# Nanobody design against a Chitinophagaceae molecular chaperone

The target was a molecular chaperone from Chitinophagaceae, possibly a single domain of it.

Target sequence: MKYYLCTLSALLLVSLSVSAQKVGIQPSILEFHVVPGVTESQVIRISNMSEAKVSFQAYLADWLRDSTGAHHYYKPDTLSRSCASWVAIDKNFIEVEPGKTEELVVRLQAPLDTKLFKQMKWAMLFLQSAEEQDSADRKNKQFNTKIKELLRVGVHIYQTPPAVTQMSAKAVTLKPVDGEKNAYDLYMVNTGETMLQCKAHLEVTNVATGAAFKLDKIEFPVFPDGKRTVRLVIPDTVPKGKYSALAILDIGEDASLEAIERTIEVK

Starting nanobody, numbered sequentially along the chain: QVQLVESGGGLVQSGDSLRLSCTASGRLSRFRRVGWYRQAPGKRRELVADILGESPPYYADSVKGRFTISRDNTKDTVYLQMNSLKPEDTAVYYCNAGDSGGGEDYWGKGTQVTVSS

Computed backbone of the complex, before any changes:
Amino acid sequence: MKYYLCTLSALLLVSLSVSAQKVGIQPSILEFHVVPGVTESQVIRISNMSEAKVSFQAYLADWLRDSTGAHHYYKPDTLSRSCASWVAIDKNFIEVEPGKTEELVVRLQAPLDTKLFKQMKWAMLFLQSAEEQDSADRKNKQFNTKIKELLRVGVHIYQTPPAVTQMSAKAVTLKPVDGEKNAYDLYMVNTGETMLQCKAHLEVTNVATGAAFKLDKIEFPVFPDGKRTVRLVIPDTVPKGKYSALAILDIGEDASLEAIERTIEVK
Amino acid sequence: QVQLVESGGGLVQSGDSLRLSCTASGRLSRFRRVGWYRQAPGKRRELVADILGESPPYYADSVKGRFTISRDNTKDTVYLQMNSLKPEDTAVYYCNAGDSGGGEDYWGKGTQVTVSS
């Protein structure tokens, strides 16, 4: 059955939103811990749950997150933290028949130079579909309203040498957001050697009454040497007044919490 | 454009050795990845061995210990020394060169290797 004919199955069961799940790519992260001269392999599974054959081009890129968390991509082997030049894939064009799964083997082939194993390195493996636009459009004239879908999925490649283990961060500033009430930007820096899965939240205590509120956490990743600003919002459920606000940055179980305090006005 | 031309294939007996050569029409040293693939009748093309940058050569499990890949950038040539050949090694062998990680790829037309029992 064609790609759009999956909607006929939705008529039988309540309109499930299945269109976003027509291609599955797993895993989305490959974690490697290679040492000099060692090759490790991992497998990406690409599942086609649609009615039409899909095709992907596989290619490497370098990348960084900026201070807002946005991704920026570069040609492979551009950045000093790149391991893209260590990656080999067995095929760069992958076709997956309807209802089938294909495997893509990804090898990280480490060089012998031990100096290249003092820092974490990373890369991005893109799987970019170009729908068979010419063929499909000609074959599906009755579906002239077919949505053109160009899917690009990134699989993260992380190389953390076994000896690279230090976790460290600093909470640098907590500032009000211009033009927004009850919002504060926490600026932090990853001063450690590994990627951090950070959690940040506010704890506020009313200076007049002593009433205390522990607010919801935000979770975000930060690369080594990375900088990040995250927005902490005080919900309307917190009564108006003057508060002592403590921004807490948690970088993991075995690391000290970082904190920064300021007096705020909840308006 | 770079052209890759394979040579050295042929018909041999089980247990024999062959050496495949692949000569590039341009500077082989510009490619971080060079390698050999093979395709038997009715099967998918599979990696046999490759050289990626400064890393040790990689070998498929089926050929480890029997095959040796090398490159000579002064002759713009990559070699595959195939020892202790088995009938299962019968295939068309293709030379490949390109970027690491699946960018631009150049392929030779292939050379037939046939190993009789």

All structures and outcomes described here were computed, and none was measured at the bench.

## The CDR2 contacts around Pro56

The first step combined P56Y and Y58E in CDR2, and it scored far below the starting design, which remained the parent. The binder's Pro56 had rested against the target's Gly37 and Leu112, while its Tyr58 lay on the target's Thr39 and Arg107. The variant could not be placed reliably, so its contacts were unknown. Tyrosine may have been too bulky at 56, or glutamate a poor substitute for the ring at 58, even with an arginine nearby.

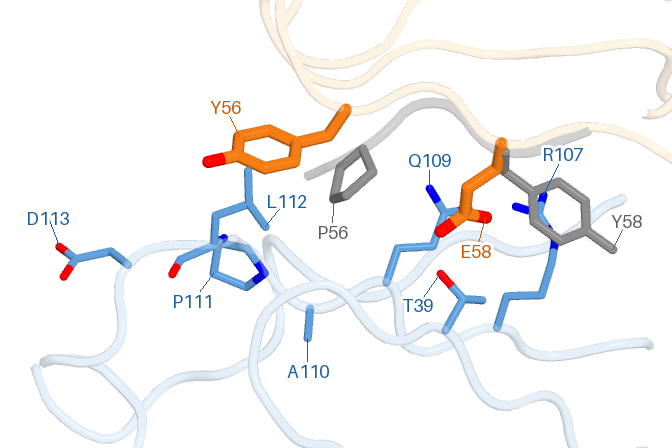
P56Y and Y58E laid onto the parent's pose near the target's Thr39, Arg107 and Leu112, with old side chains gray, new ones orange and target residues blue. Throughout, dashed lines are the polar contacts of just the one model drawn; the description keeps to bonds found in a majority of the models.

Pairing P56S with the CDR3 change G102Q was predicted to be very harmful, and the parent was kept. Again no dependable binding mode emerged. Serine gave up the proline ring that had met the target's Gly37 and Leu112. The binder's Gly102 had hydrogen-bonded through its backbone to the target's Asn92, perhaps in a conformation that suits glycine best. Either change could have been responsible.

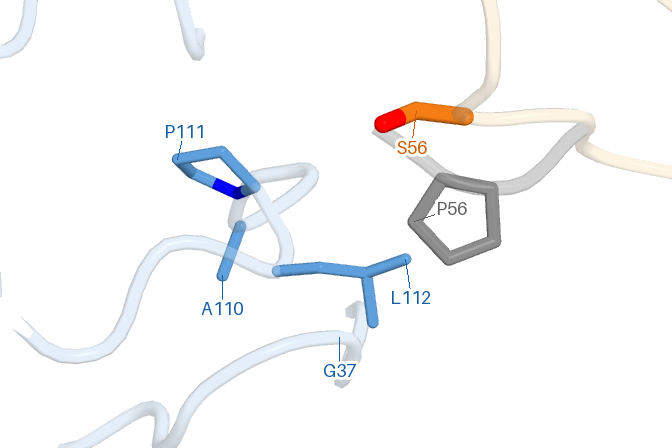
P56S laid onto the parent's pose beside the target's Gly37, Pro111 and Leu112.

## CDR3 and the Gln109 strand

With G103I and D105S, both in CDR3, the design scored far above the parent and replaced it. The binder's Gly103 had offered only a backbone hydrogen bond to the target's Asn92. Isoleucine kept that bond and added a side chain against the target's Tyr59. Binder residue 105 merely grazed Asn92, whether as aspartate or serine. Hydrophobic packing on the aromatic ring was the more visible explanation, but the loss of a negative charge may also have mattered, and neither change was tried alone.

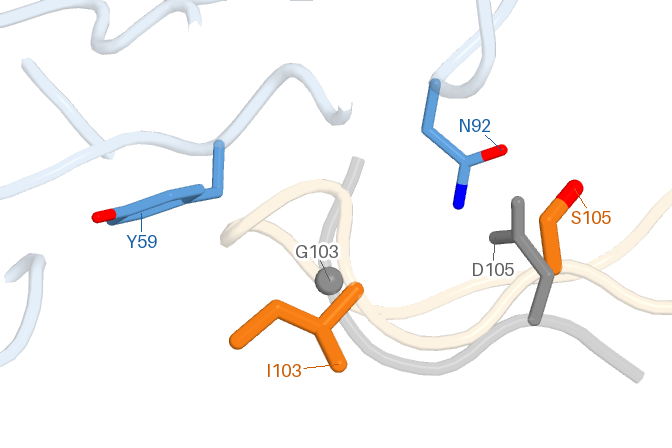
G103I and D105S with the target's Tyr59 and Asn92.

The CDR2 change S55L was predicted to be harmful and was dropped. The binder's Ser55 had touched the target's Gln109 and hydrogen-bonded to the backbone of Gln109 and Ala110. Leucine, having no hydroxyl, traded those bonds for packing against Gln109 and Pro111. The binder's Pro56 gained a backbone hydrogen bond to Gln109 but left the target's Gly37, and the binder's Asp50 and Leu52 both lost contact with Gln109. In this parent, the added packing apparently did not make up for the disturbance along CDR2.

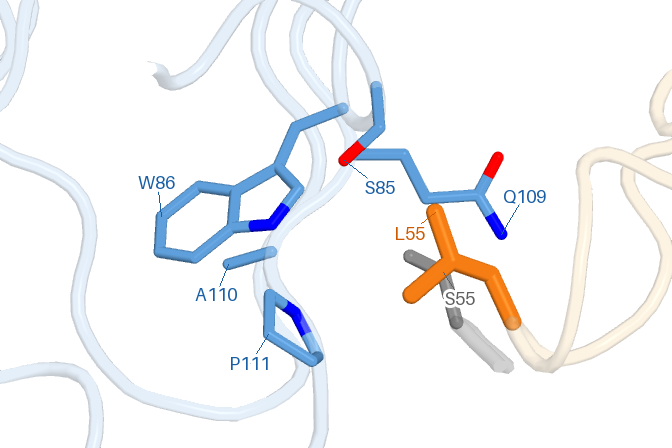
S55L near the target's Gln109, Ala110 and Pro111.

D50E in CDR2 together with I103W in CDR3 scored far below the parent, so neither was retained. The binder's Asp50 had formed a salt bridge with the target's Arg107 and a hydrogen bond to Gln109, and its Ile103 had leaned on the target's Tyr59. The variant's position on the target was too uncertain to interpret. Glutamate preserves the charge but reaches farther, and tryptophan needs much more room than isoleucine, so either may have overfilled its site.

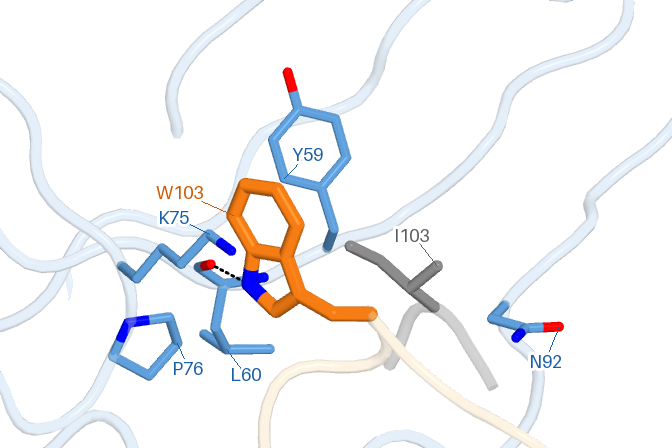
I103W near the target's Tyr59, Leu60 and Asn92.

A large drop was also predicted for S55N with G101P, which left the parent in place. The binder's Gly101, in CDR3, had shared a backbone-to-backbone hydrogen bond with the target's Leu60. Proline lacks an amide hydrogen and restricts the chain, so it could have broken that pairing. Asparagine might equally have been too long to reach the target backbone as Ser55 had. With no trustworthy model of the complex, both explanations remained open.

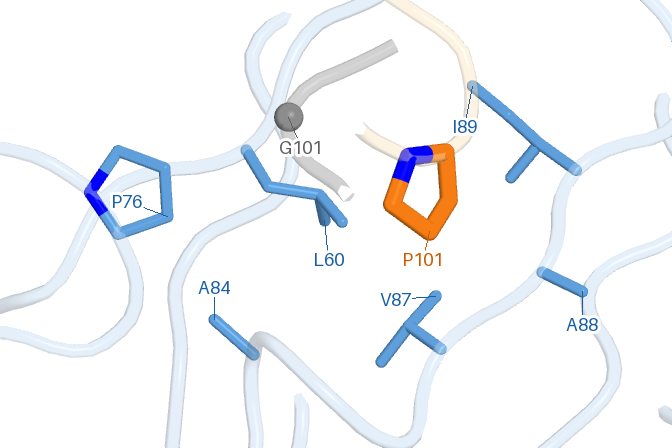
G101P laid onto the parent's pose near the target's Leu60, Val87 and Ile89.

## CDR3 beside the Ile89 and Pro76 loops

G98Q, in CDR3, was predicted to be helpful, and this variant became the parent. The glycine had made no consistent contact, and glutamine only brushed the target's Ile89. More happened in CDR1, where the binder's Arg33 now lay against the target's Ala88 and formed a salt bridge with Asp90, although it also came near the like-charged Arg107. Meanwhile the binder's Ser55 lost its bond to the backbone of the target's Ala110. The benefit was probably indirect, perhaps because replacing a flexible glycine steadied CDR3 and the residues around it.

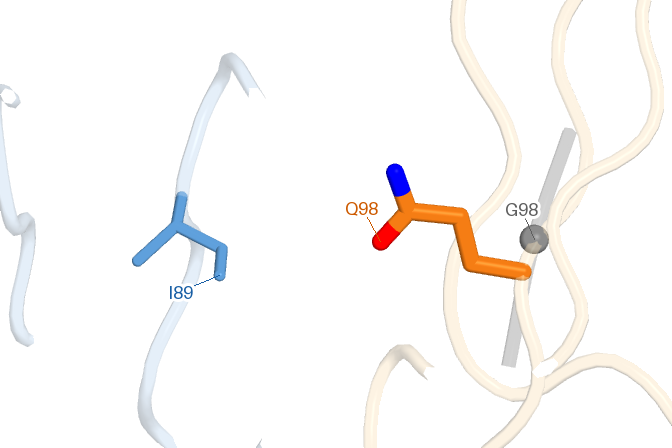
G98Q beside the target's Ile89.

S100A scored level with the parent and was not carried forward. Serine and alanine alike made only glancing contact from CDR3 with the target's Pro76, Asp77 and Ala84, which suggested that the hydroxyl contributed little.

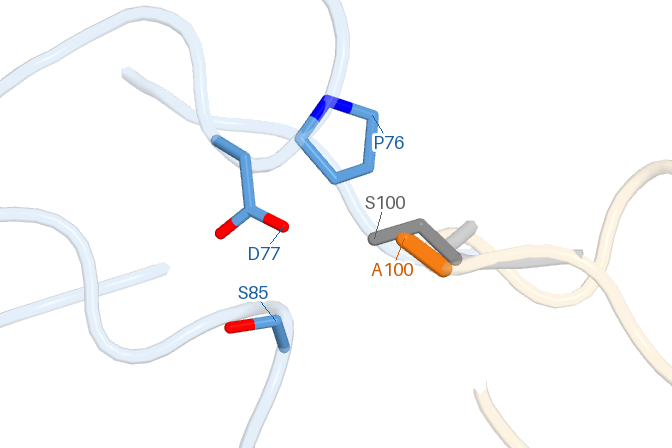
S100A near the target's Pro76, Asp77 and Ser85.

## The Leu112 and Tyr59 patches

On its own, P56K was predicted to be very harmful, and it was discarded. The binder's proline had sat on the target's Gly37 and Leu112, whereas the lysine variant had no well-defined placement. A long, charged side chain is a poor match for such a nonpolar patch, and losing proline may also have loosened CDR2. A need for its compact, rigid ring would fit the earlier tyrosine and serine variants too, although only this step isolated the position.

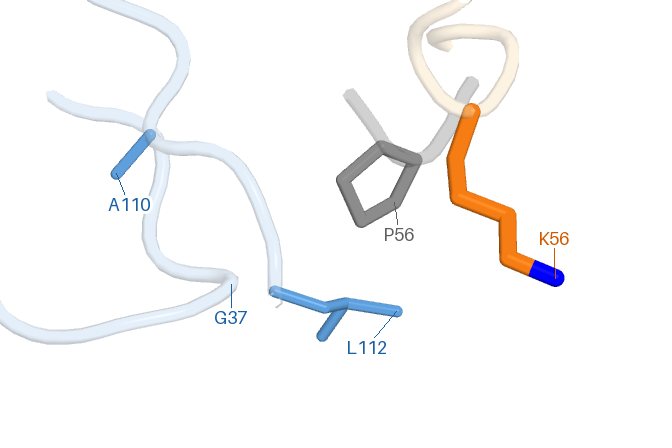
P56K near the target's Gly37, Ala110 and Leu112.

S55L, now made in the parent carrying Gln98, was predicted to be harmless, but it offered no gain and serine stayed. Leucine again packed against the target's Gln109 and Pro111, giving up serine's bond to the Gln109 backbone. The binder gained hydrogen bonds from the Pro56 backbone to the target's Gln109 and from Gln98 to the target's Asn92. Its Arg33 and its framework Tyr37 both lost their hold on the target's Asp90. The change may have cost less this time because Ser55 had already lost its bond to Ala110, and because the binder's Asp50 and Leu52 kept their contacts with Gln109.

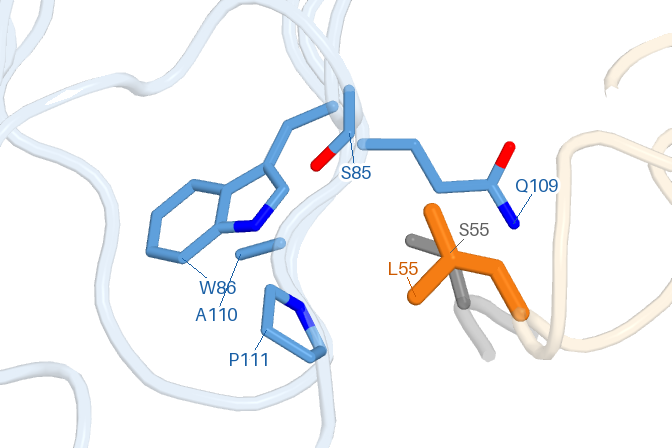
S55L with the target's Trp86, Gln109 and Pro111.

The score was essentially unchanged by I103L, so the parent kept isoleucine. In this parent the binder's Ile103 packed on the target's Tyr59 but no longer bonded to Asn92. Leucine kept the Tyr59 contact, reached the target's Gln57 and restored the backbone bond to Asn92. These extra contacts brought no predicted advantage, and either medium-sized aliphatic side chain seemed to serve.

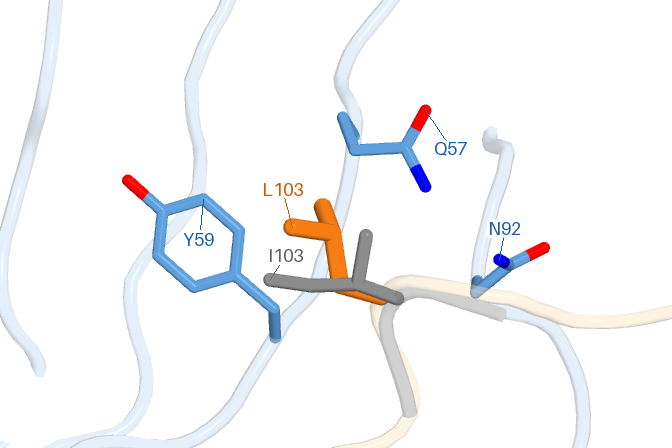
I103L with the target's Gln57, Tyr59 and Asn92.

## The face from Trp86 to Arg107

L52F, in CDR2, scored far below the parent and was set aside. The binder's Leu52 had nestled against the target's Trp86, Val87 and Gln109, and with phenylalanine the complex could not be modelled with confidence. Both residues are hydrophobic, so shape was the likely problem, with a broad, flat ring failing to fit where leucine had.

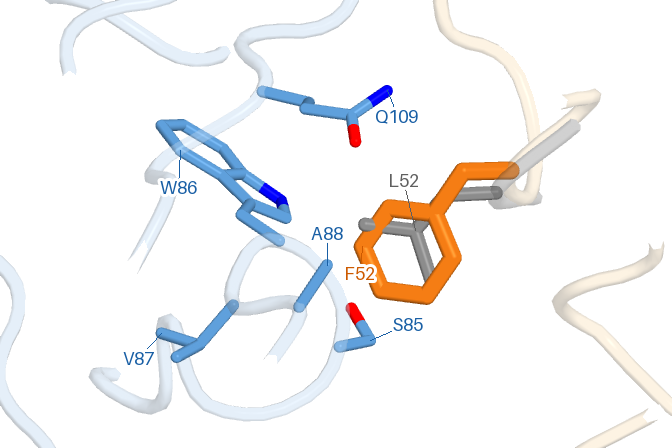
L52F near the target's Trp86, Val87 and Gln109.

Making S55T and Y58R together was predicted to be strongly harmful, and the parent stood. The binder's Ser55 had bonded to the backbone of the target's Gln109, and its Tyr58 had covered the target's Thr39, Arg107 and Gln109. No reliable arrangement was found for the variant. Arginine would have put a positive charge beside Arg107, but the glutamate variant had also scored poorly, so loss of the aromatic ring was a possible common cause. Neither step isolated position 58, and threonine's branching may have interfered here as well.

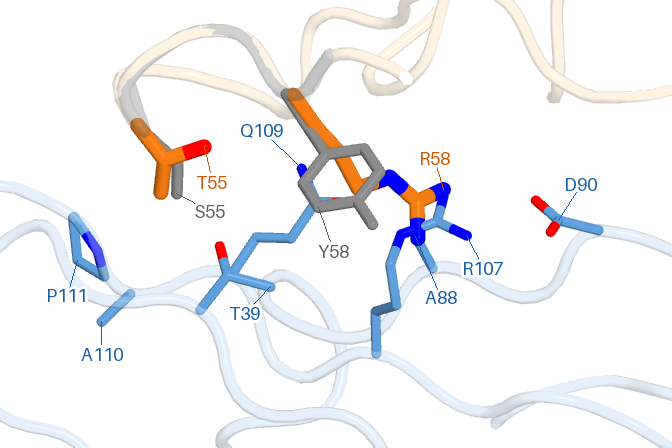
Y58R and S55T laid onto the parent's pose near the target's Thr39, Arg107 and Gln109.

The combination of R33Q in CDR1 with S55L scored far below the parent and was not adopted. Glutamine still touched the target's Ala88 and removed the like-charge approach to Arg107, but it could not form the salt bridge with Asp90. Leu55 packed on the target's Gln109 and Pro111 as before, and the binder's Pro56 backbone again bonded to Gln109. The binder's Tyr37 exchanged its earlier contacts with Asp90 for a bond to that residue's backbone, and its Arg32 lost a bond to the backbone of the target's Ser85.

Since S55L alone had been neutral in this parent, the result implicated R33Q, at least alongside leucine. The salt bridge could not be the whole explanation, because S55L alone had also lost it. A wider disturbance of CDR1, including Arg32, may have contributed.

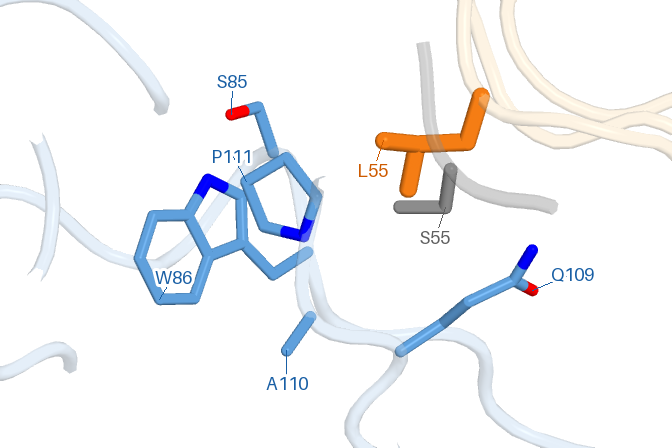
S55L near the target's Ser85, Gln109 and Pro111.

## The whole interface

The best design carried G98Q, G103I and D105S. It scored far above the starting nanobody, and its interface was predicted with confidence.

Final sequence: QVQLVESGGGLVQSGDSLRLSCTASGRLSRFRRVGWYRQAPGKRRELVADILGESPPYYADSVKGRFTISRDNTKDTVYLQMNSLKPEDTAVYYCNAQDSGGIESYWGKGTQVTVSS

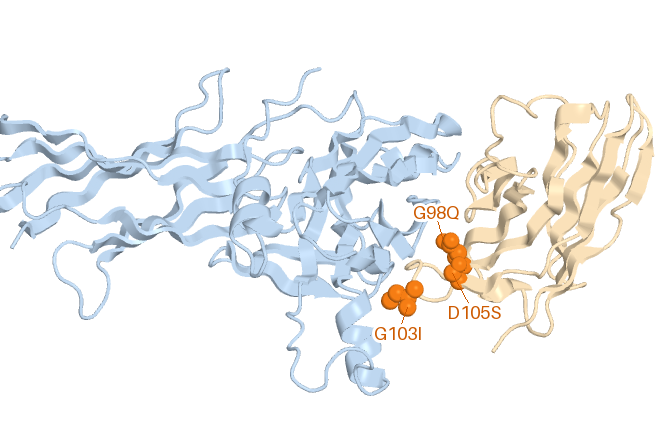
The final complex, with the target pale blue, the binder pale orange and the side chains that differ from the start shown as orange spheres.

In CDR2, the predictions favored a close fit. The binder's Leu52 lay against the target's Trp86, Val87 and Gln109, and its Pro56 against Gly37 and Leu112. Phenylalanine at 52 and lysine at 56 were each very harmful in the models. Asp50 and Tyr58 supplied a short acid and an aromatic ring for the target's Arg107 and Gln109, although they were only ever changed in pairs with other positions. Serine was the safer choice at 55, where tolerance of leucine depended on the parent.

In CDR3, the predictions favored glutamine over glycine at 98, and isoleucine or leucine at 103 against the target's Tyr59, with serine at 105. Position 100 accepted serine or alanine. The binder's Gly101 and Gly102 made backbone bonds to the target's Leu60 and Asn92, and paired changes that replaced either one scored poorly, as did the pair with tryptophan at 103.

Elsewhere, the models supported keeping the binder's Arg32 on the target's Ser85, and its Arg33 and Tyr37 by Asp90. The framework Arg44, never varied, formed a salt bridge with the target's Glu102 despite lying near Lys91. Overall, the predictions favored adding modest side chains at CDR3 positions 98 and 103 while avoiding extra bulk or new charge in the snug parts of CDR2.